The PPC domain-containing protein from Actinomycetes poses a problem of mixed chemistry. Its site scatters leucines and prolines among acidic and basic side chains, so a binder has to cover nonpolar patches without burying charges unpaired.

Target sequence: MFAAELSIGRRFLVVLQPGDEVLEGVREFCRQHQVGQAYLSSFLGAYTTATLIGTADPIEDEDAPLPKSVTFRNLEGVGSGTIVTVDDLPVPHIHVALGEKGDRAAAYAGHLLAATVQYVTEIVVEEVLSPRLTKRADPAARGLANIAIAD

Starting minibinder: MTALEREAREYARELFRNRPDKEVVSVIREDDSDDPDDPKVFYALIRRRDPDGGGFEYIPGLVVTLGNGRWIESDYGSSAAAVREIRRERRRQ

In silico complex, binder last:
């Protein structure tokens, strides 16, 4: 375990419109406002599609299969995330919990690969000024890239 | 290499157009859907040349996805897992 006190900079309201792609929208925001690292303090919206991915088969050894994605349709819900820049590329890391808008309201949660906005997405982005953050392969997490304090 | 694989590779290369020390080694299709409305998902294996010029380090966790006519990128997974899958695919060929 490690912890670090954050210094917070600017705060932004980011509103995505019908048809926008969520990860592209977040990355375009980062480019336009020169935000290199951040966390998302609010994230909510409705989606025509959302693609989630996860280790349905836990990673046990080097022979473990690559995780598979699943796409769901006609959802709404919430999310959370971080943004760090790795080698000059802003990398959003967003997890969501999204419910189907049917009579059972089944919900799906996981790592977001892609989502298309149905009506709106409202995001509050909080810029992190310090420490400098990165993503690094973590042997303790079976080699998955995890957030770390940059050297 | 399929046309879609070429698109995925080209998108990944464009992400690093300003980083001549980086190379897209391969892309591996994750999804198996023939439905044109489903996203097409690829793991991208990237390596970076060491500053000392002696070797390469593999970059963790890049995924590129084609959905609704556009490519996007996200982080997920391990570069070690992508290297293993490329080796398995090459042995099958």
């Amino acid at each position: 375990m490690f912890a670090a006190e954050l210094s917070i900079g600017r705060r932004f309201l980011v509103v995505l419109q019908p048809g926008d792609e969520v990860l592209e929208g977040v990355r375009e925001f980062c480019r336009q406002h020169q935000v290199g690292q951040a966390y998302l303090s609010s994230f909510l919206g409705a989606y025509t599609t959302a693609t989630l991915i996860g280790t349905a088969d836990p990673i046990e050894d080097e022979d473990a299969p690559l995780p598979k994605s699943v796409t769901f349709r006609n959802l709404e819900g919430v999310g959370s995330g971080t943004i760090v820049t790795v080698d000059d590329l802003p990398v959003p890391h967003i997890h969501v919990a999204l419910g189907e808008k049917g009579d059972r309201a089944a919900a799906y949660a996981g790592h977001l690969l892609a989502a298309t906005v149905q009506y709106v997405t409202e995001i509050v982005v909080e810029e992190v000024l310090s420490p400098r953050l990165t993503k690094r392969a973590d042997p303790a997490a079976r080699g998955l890239a995890n957030i770390a304090i940059a050297d | 290499m399929t046309a879609l694989e070429r698109e995925a590779r080209e998108y990944a290369r464009e992400l690093f157009r300003n980083r001549p020390d980086k190379e897209v080694v391969s892309v591996i299709r994750e999804d198996d859907s023939d439905d044109p409305d489903d996203p097409k998902v690829f793991y991208a294996l990237i390596r970076r040349r060491d500053p000392d010029g002696g070797g390469f380090e593999y970059i963790p966790g890049l995924v590129v996805t084609l959905g609704n006519g556009r490519w996007i990128e996200s982080d997920y997974g391990s570069s070690a897992a992508a290297v293993r899958e490329i080796r398995r695919e090459r042995r099958r060929q």

All structures and effects here come from computational prediction, with no binding measured. Each design is compared with the reference, the best binder up to that point.

## Design 1: positions 59, 72 and 76

This design has tyrosine in place of both Ile59 and Ile72, and isoleucine in place of Tyr76. Originally, Ile59 grazes target Asp87, Ile72 meets target Glu21 and Ala114, and Tyr76 lies against target Ile53, Pro67 and His111. When these replacements are introduced, the predicted complex is weaker. No reliable pose emerges to show which is responsible.

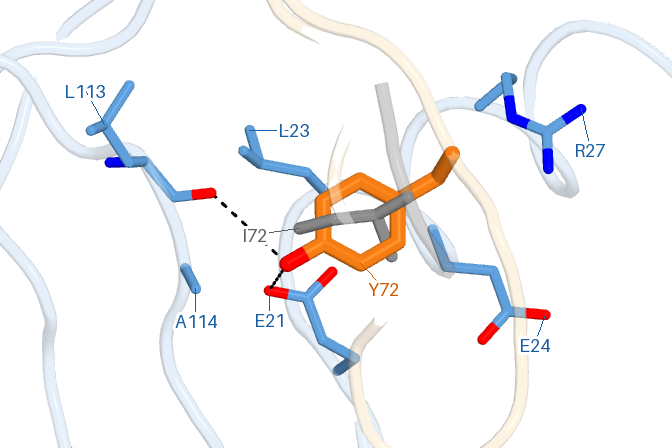
Tyrosine (orange) in place of Ile72 (gray), with target residues including Glu21 and Ala114 (blue). The close-ups each come from a single predicted structure, whose polar contacts are dashed; the discussion ignores those that don't recur across predictions.

## Design 2: position 73

Serine stands in place of Glu73, which rests against target Arg27 and forms a salt bridge and a backbone hydrogen bond with it. Upon this replacement, the complex is predicted to form more readily, giving a new reference. Serine keeps only the backbone bond, while binder Asp35 gains a salt bridge to target Arg73. The original charge pair seems dispensable.

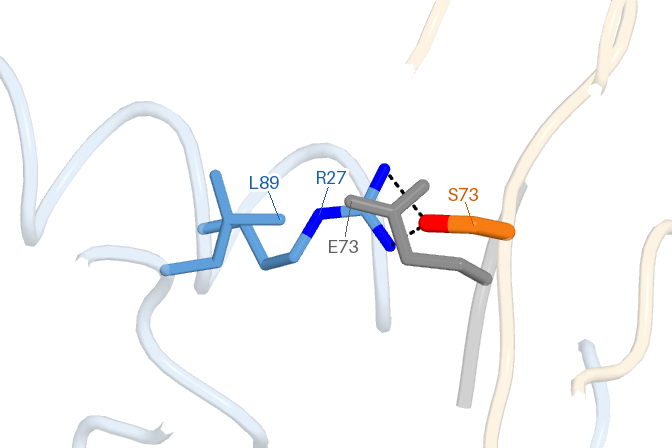
Serine in place of Glu73, with target Arg27 and Leu89.

## Design 3: position 83

Asparagine goes in place of Val83, a second-helix residue without lasting target contact. In this variant, modelled interaction is disfavoured. Asn83 reaches target Glu62, but binder Asp38 loses its packing against target Thr71, possibly a poor trade.

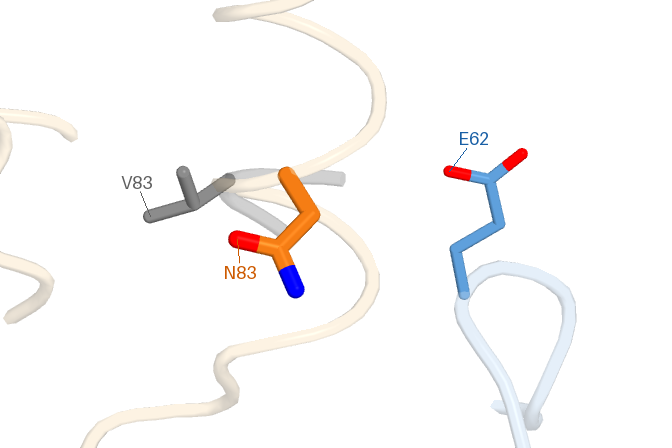
Asparagine in place of Val83 near target Glu62, with the old binder overlaid on the new pose.

## Design 4: positions 30, 43 and 58

Leucine goes in place of Glu30, histidine in place of Tyr43 and valine in place of Tyr58. Glu30 hydrogen-bonds to target Lys68 and Ser69, Tyr43 engages target Leu66 and Pro67, and Tyr58 has no regular partner. With these introduced, the predicted complex is far weaker. Its pose is uncertain, leaving the cause unresolved.

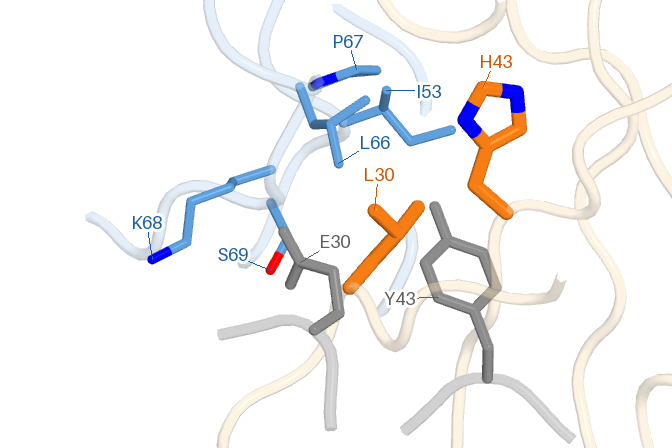
Leucine in place of Glu30 and histidine in place of Tyr43, with target Leu66 through Ser69.

## Design 5: position 80

Serine takes the place of Ala80, which brushes target Gly143 from the second helix. Upon replacement, the modelled complex forms less readily. Serine only skims target Ile59 and Arg142, so its hydroxyl may shed water without finding a partner.

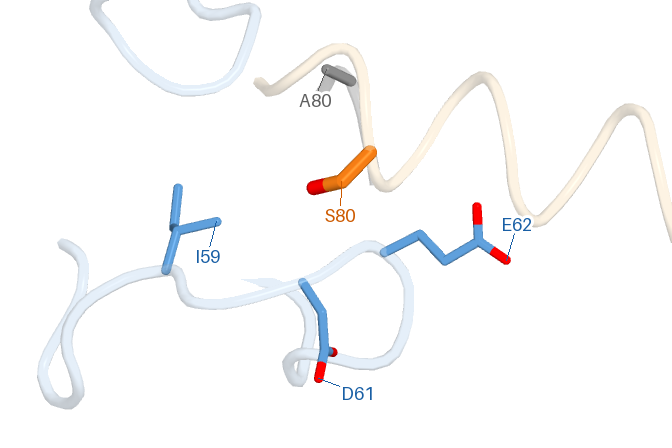
Serine in place of Ala80 near target Ile59 and Glu62, with the old binder overlaid on the new pose.

## Design 6: position 74

Isoleucine stands in place of Ser74, a fifth-strand residue hydrogen-bonded to the backbone of target Leu113. Interaction is expected to be strongly disfavoured in this variant. No dependable pose results; isoleucine lacks the hydroxyl and may be too bulky so near the target backbone.

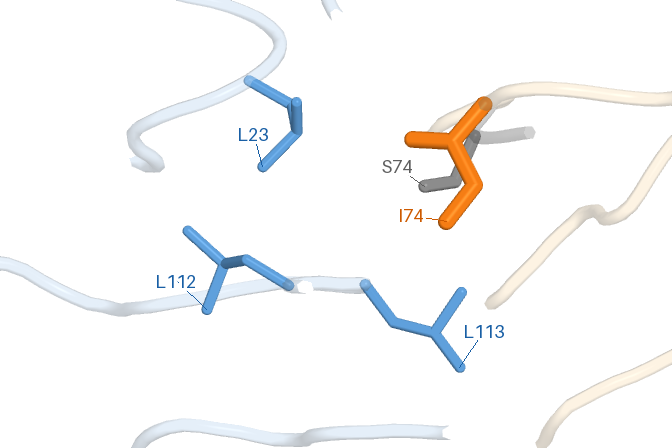
Isoleucine in place of Ser74, with target Leu23, Leu112 and Leu113.

## Design 7: position 38

Tyrosine goes in place of Asp38, a loop residue that touches target Thr71 and pairs with target Arg73. When it is introduced, the computed complex is weaker. Tyrosine still meets Thr71, but both binder positions 35 and 38 lose their salt bridges to Arg73, the likely cost.

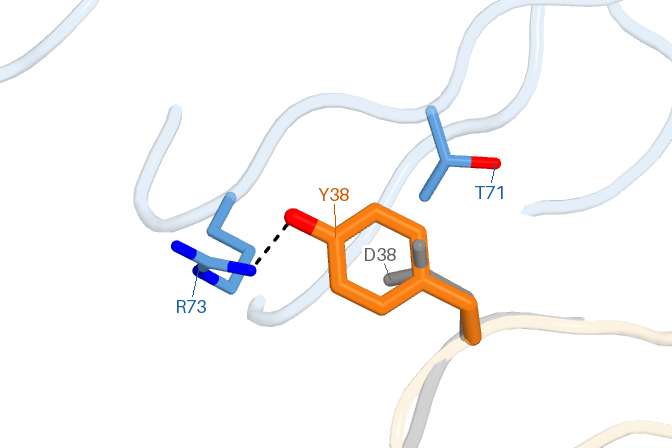
Tyrosine in place of Asp38, with target Thr71 and Arg73.

## Design 8: an acid at position 77

Glutamate takes the place of Gly77, a loop residue lightly touching target Leu144 and Ala145. Upon this replacement, the complex is predicted to form less readily. Glutamate lies against Ala145, whose nonpolar side chain probably offers the charge little.

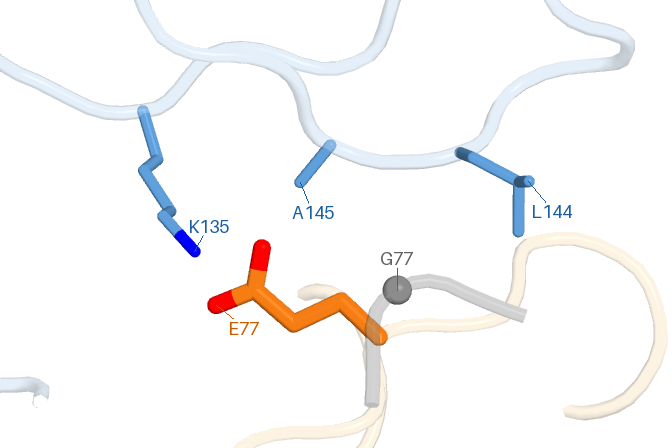
Glutamate in place of Gly77, with target Lys135, Leu144 and Ala145.

## Design 9: a ring at position 77

Phenylalanine goes in place of the same lightly contacting Gly77. In this variant, predicted interaction is disfavoured. The ring reaches target Pro67. Since charged and nonpolar replacements both lose, the loop may need glycine's small size or flexibility.

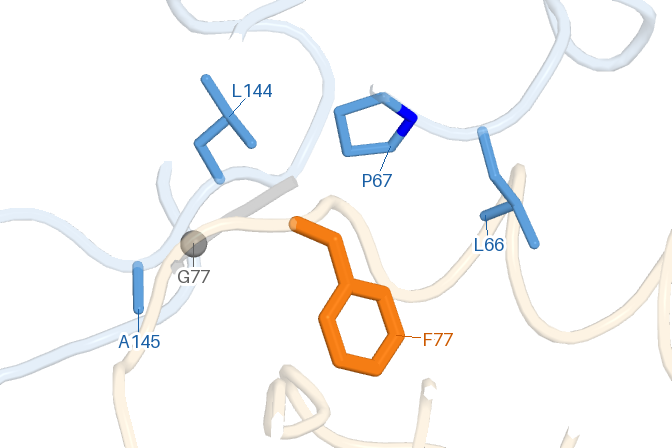
Phenylalanine in place of Gly77, with target Pro67, Leu144 and Ala145.

## Design 10: positions 30, 67 and 83

This design puts leucine in place of Glu30, valine in place of Gly67 and asparagine in place of Val83. Of the old residues, only Glu30 holds the target steadily, at Lys68 and Ser69. When all three are introduced, the predicted complex is tighter, and this becomes the reference.

Leu30 covers target Leu66 and bonds backbone to backbone with target Ser69. Val67 grazes target Glu21 and Thr116, and Asn83 meets target Glu62. Better burial of Leu66 may help, but no replacement can be credited individually, and Asn83 alone fares worse in design 3.

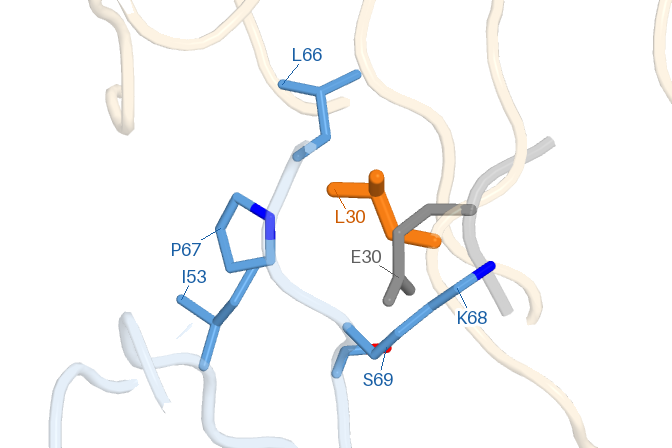
Leucine in place of Glu30, with target Leu66, Lys68 and Ser69.

## Design 11: positions 41, 77 and 87

Isoleucine goes in place of Val41, and tyrosine in place of both Gly77 and Arg87. Val41 touches target Ser69, Gly77 now shares a backbone hydrogen bond with target Ala145, and Arg87 pairs with target Glu62 and Asp63. Upon these replacements, the modelled complex forms far less readily. Ile41 shifts to target Thr51 and neither tyrosine finds a stable contact, so the lost polar links plausibly contribute.

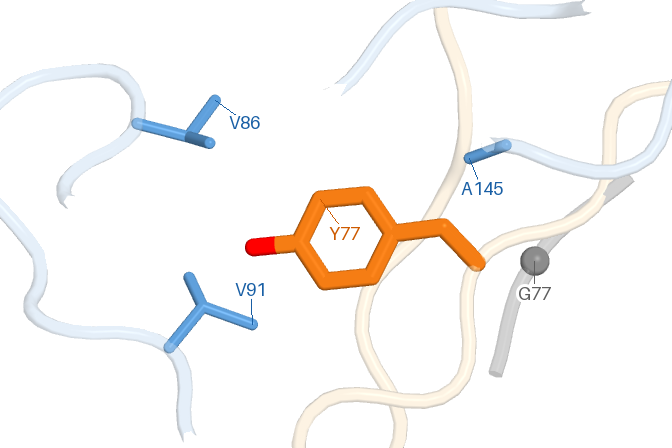
Tyrosine in place of Gly77, with target Val86, Val91 and Ala145.

## Design 12: position 87

Valine stands in place of Arg87, the helical partner of target Glu62 and Asp63. Computed interaction is disfavoured in this variant. Valine makes no lasting contact, suggesting that this acidic loop prefers a long, positive side chain.

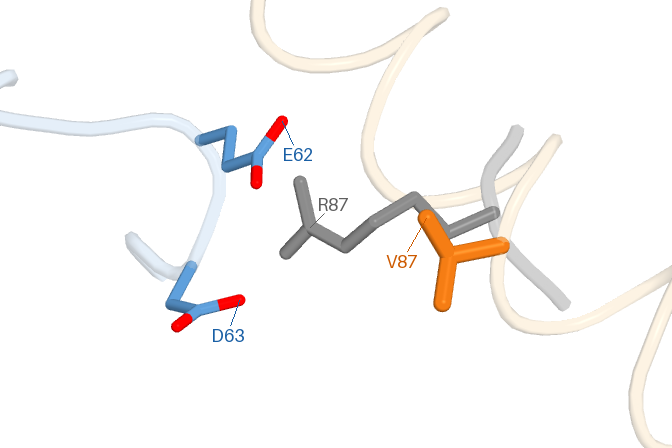
Valine in place of Arg87, with target Glu62 and Asp63.

## Design 13: position 73

Leucine takes the place of Ser73, whose backbone bonds to target Arg27. When it is introduced, the predicted complex is tighter, making this the reference. Leucine lies against target Arg27 and Leu89, and binder Leu15 also reaches Leu89. Nonpolar packing seems to suit this spot, consistent with the earlier gain on removing glutamate.

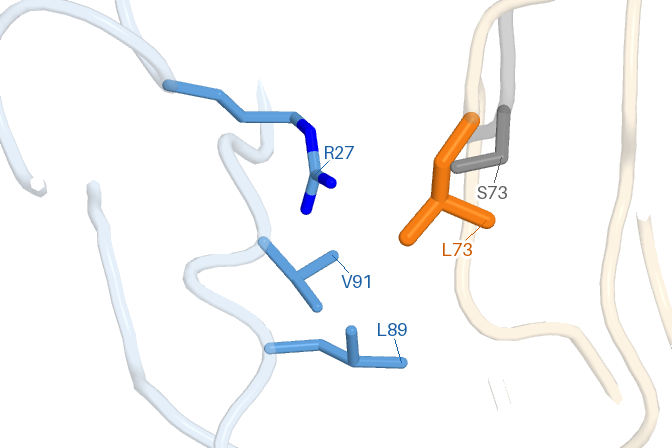
Leucine in place of Ser73, with target Arg27, Leu89 and Val91.

## Design 14: position 67

Arginine goes in place of Val67, which rests against target Glu21. Upon replacement, the complex is expected to form far less readily. No trustworthy pose explains this, though arginine's bulk might outweigh any attraction to the acid.

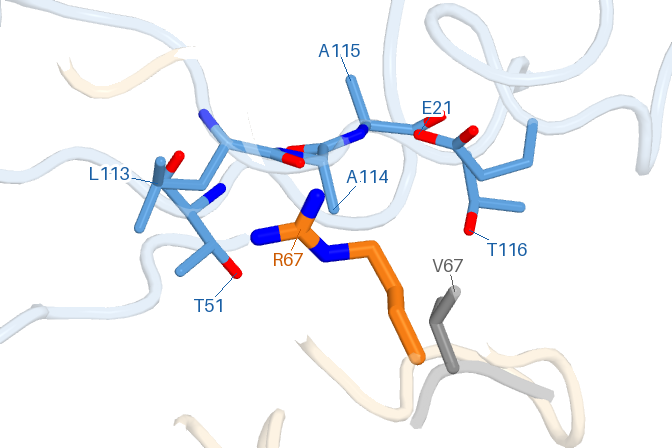
Arginine in place of Val67, overlaid on the earlier pose, with target Glu21 and Thr116.

## Design 15: positions 22, 72 and 78

Arginine goes in place of Lys22, valine in place of Ile72 and methionine in place of Ser78. Lys22 pairs with target Asp87, Ile72 touches target Glu21 and Glu24, and Ser78 bonds to the backbone of target Gly143 and Leu144. Predicted interaction is essentially unaffected, and the reference stays. Arg22 and Val72 keep the same partners, while Met78 meets target Ile53 and Pro67, perhaps offsetting the lost hydrogen bonds.

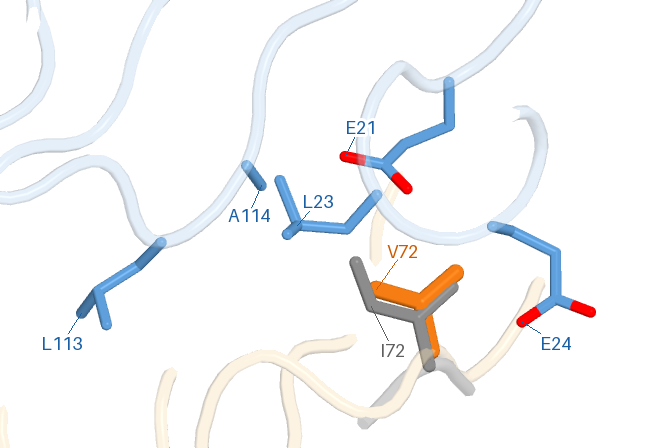
Valine in place of Ile72, with target Glu21 and Glu24.

## Design 16: position 16

Glutamine stands in place of Phe16, which leans on target Asp87 from the first helix. When it is introduced, the modelled complex is about as tight, and the reference is kept. Gln16 has no steady partner, so the ring's contact probably adds little.

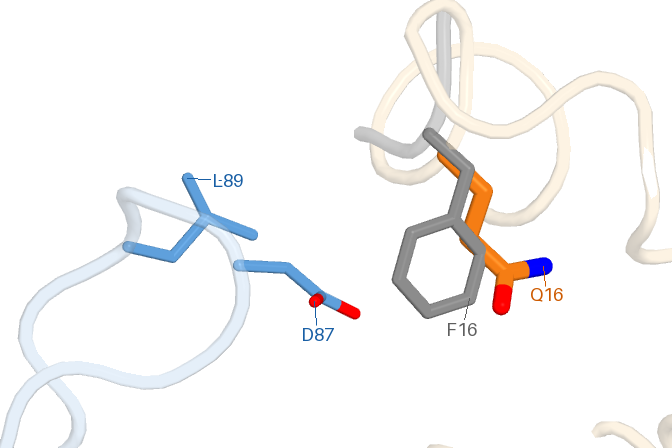
Glutamine in place of Phe16, with target Asp87 and Leu89.

## What the predictions favour

Design 13 is best overall, with predicted binding far better than the start. It carries Leu30, Val67, Leu73 and Asn83.

Final sequence: MTALEREAREYARELFRNRPDKEVVSVIRLDDSDDPDDPKVFYALIRRRDPDGGGFEYIPGLVVTLVNGRWILSDYGSSAAANREIRRERRRQ

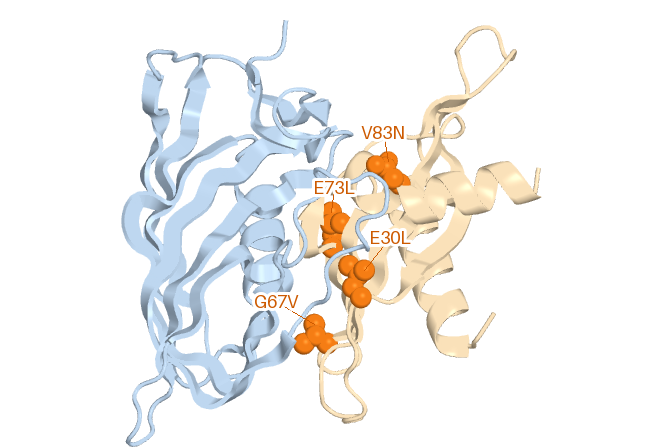
The final complex, with the target pale blue, the binder pale orange and changed side chains as orange spheres.

The predictions favour a fifth binder strand with leucine at 73, against target Arg27 and Leu89, and a small hydrogen-bonding serine at 74, beside target Leu113. Glycine is preferred at 77. Charge appears useful at binder Asp38, facing target Arg73, and binder Arg87, facing target Glu62 and Asp63. Binder Leu30, over target Leu66, is supported only together with Val67 and Asn83.

Binder position 16 tolerates glutamine, and 22, 72 and 78 tolerate a joint change. The predictions argue against bulk at 74 or 77, arginine at 67, serine at 80, and removing the charge at 38 or 87.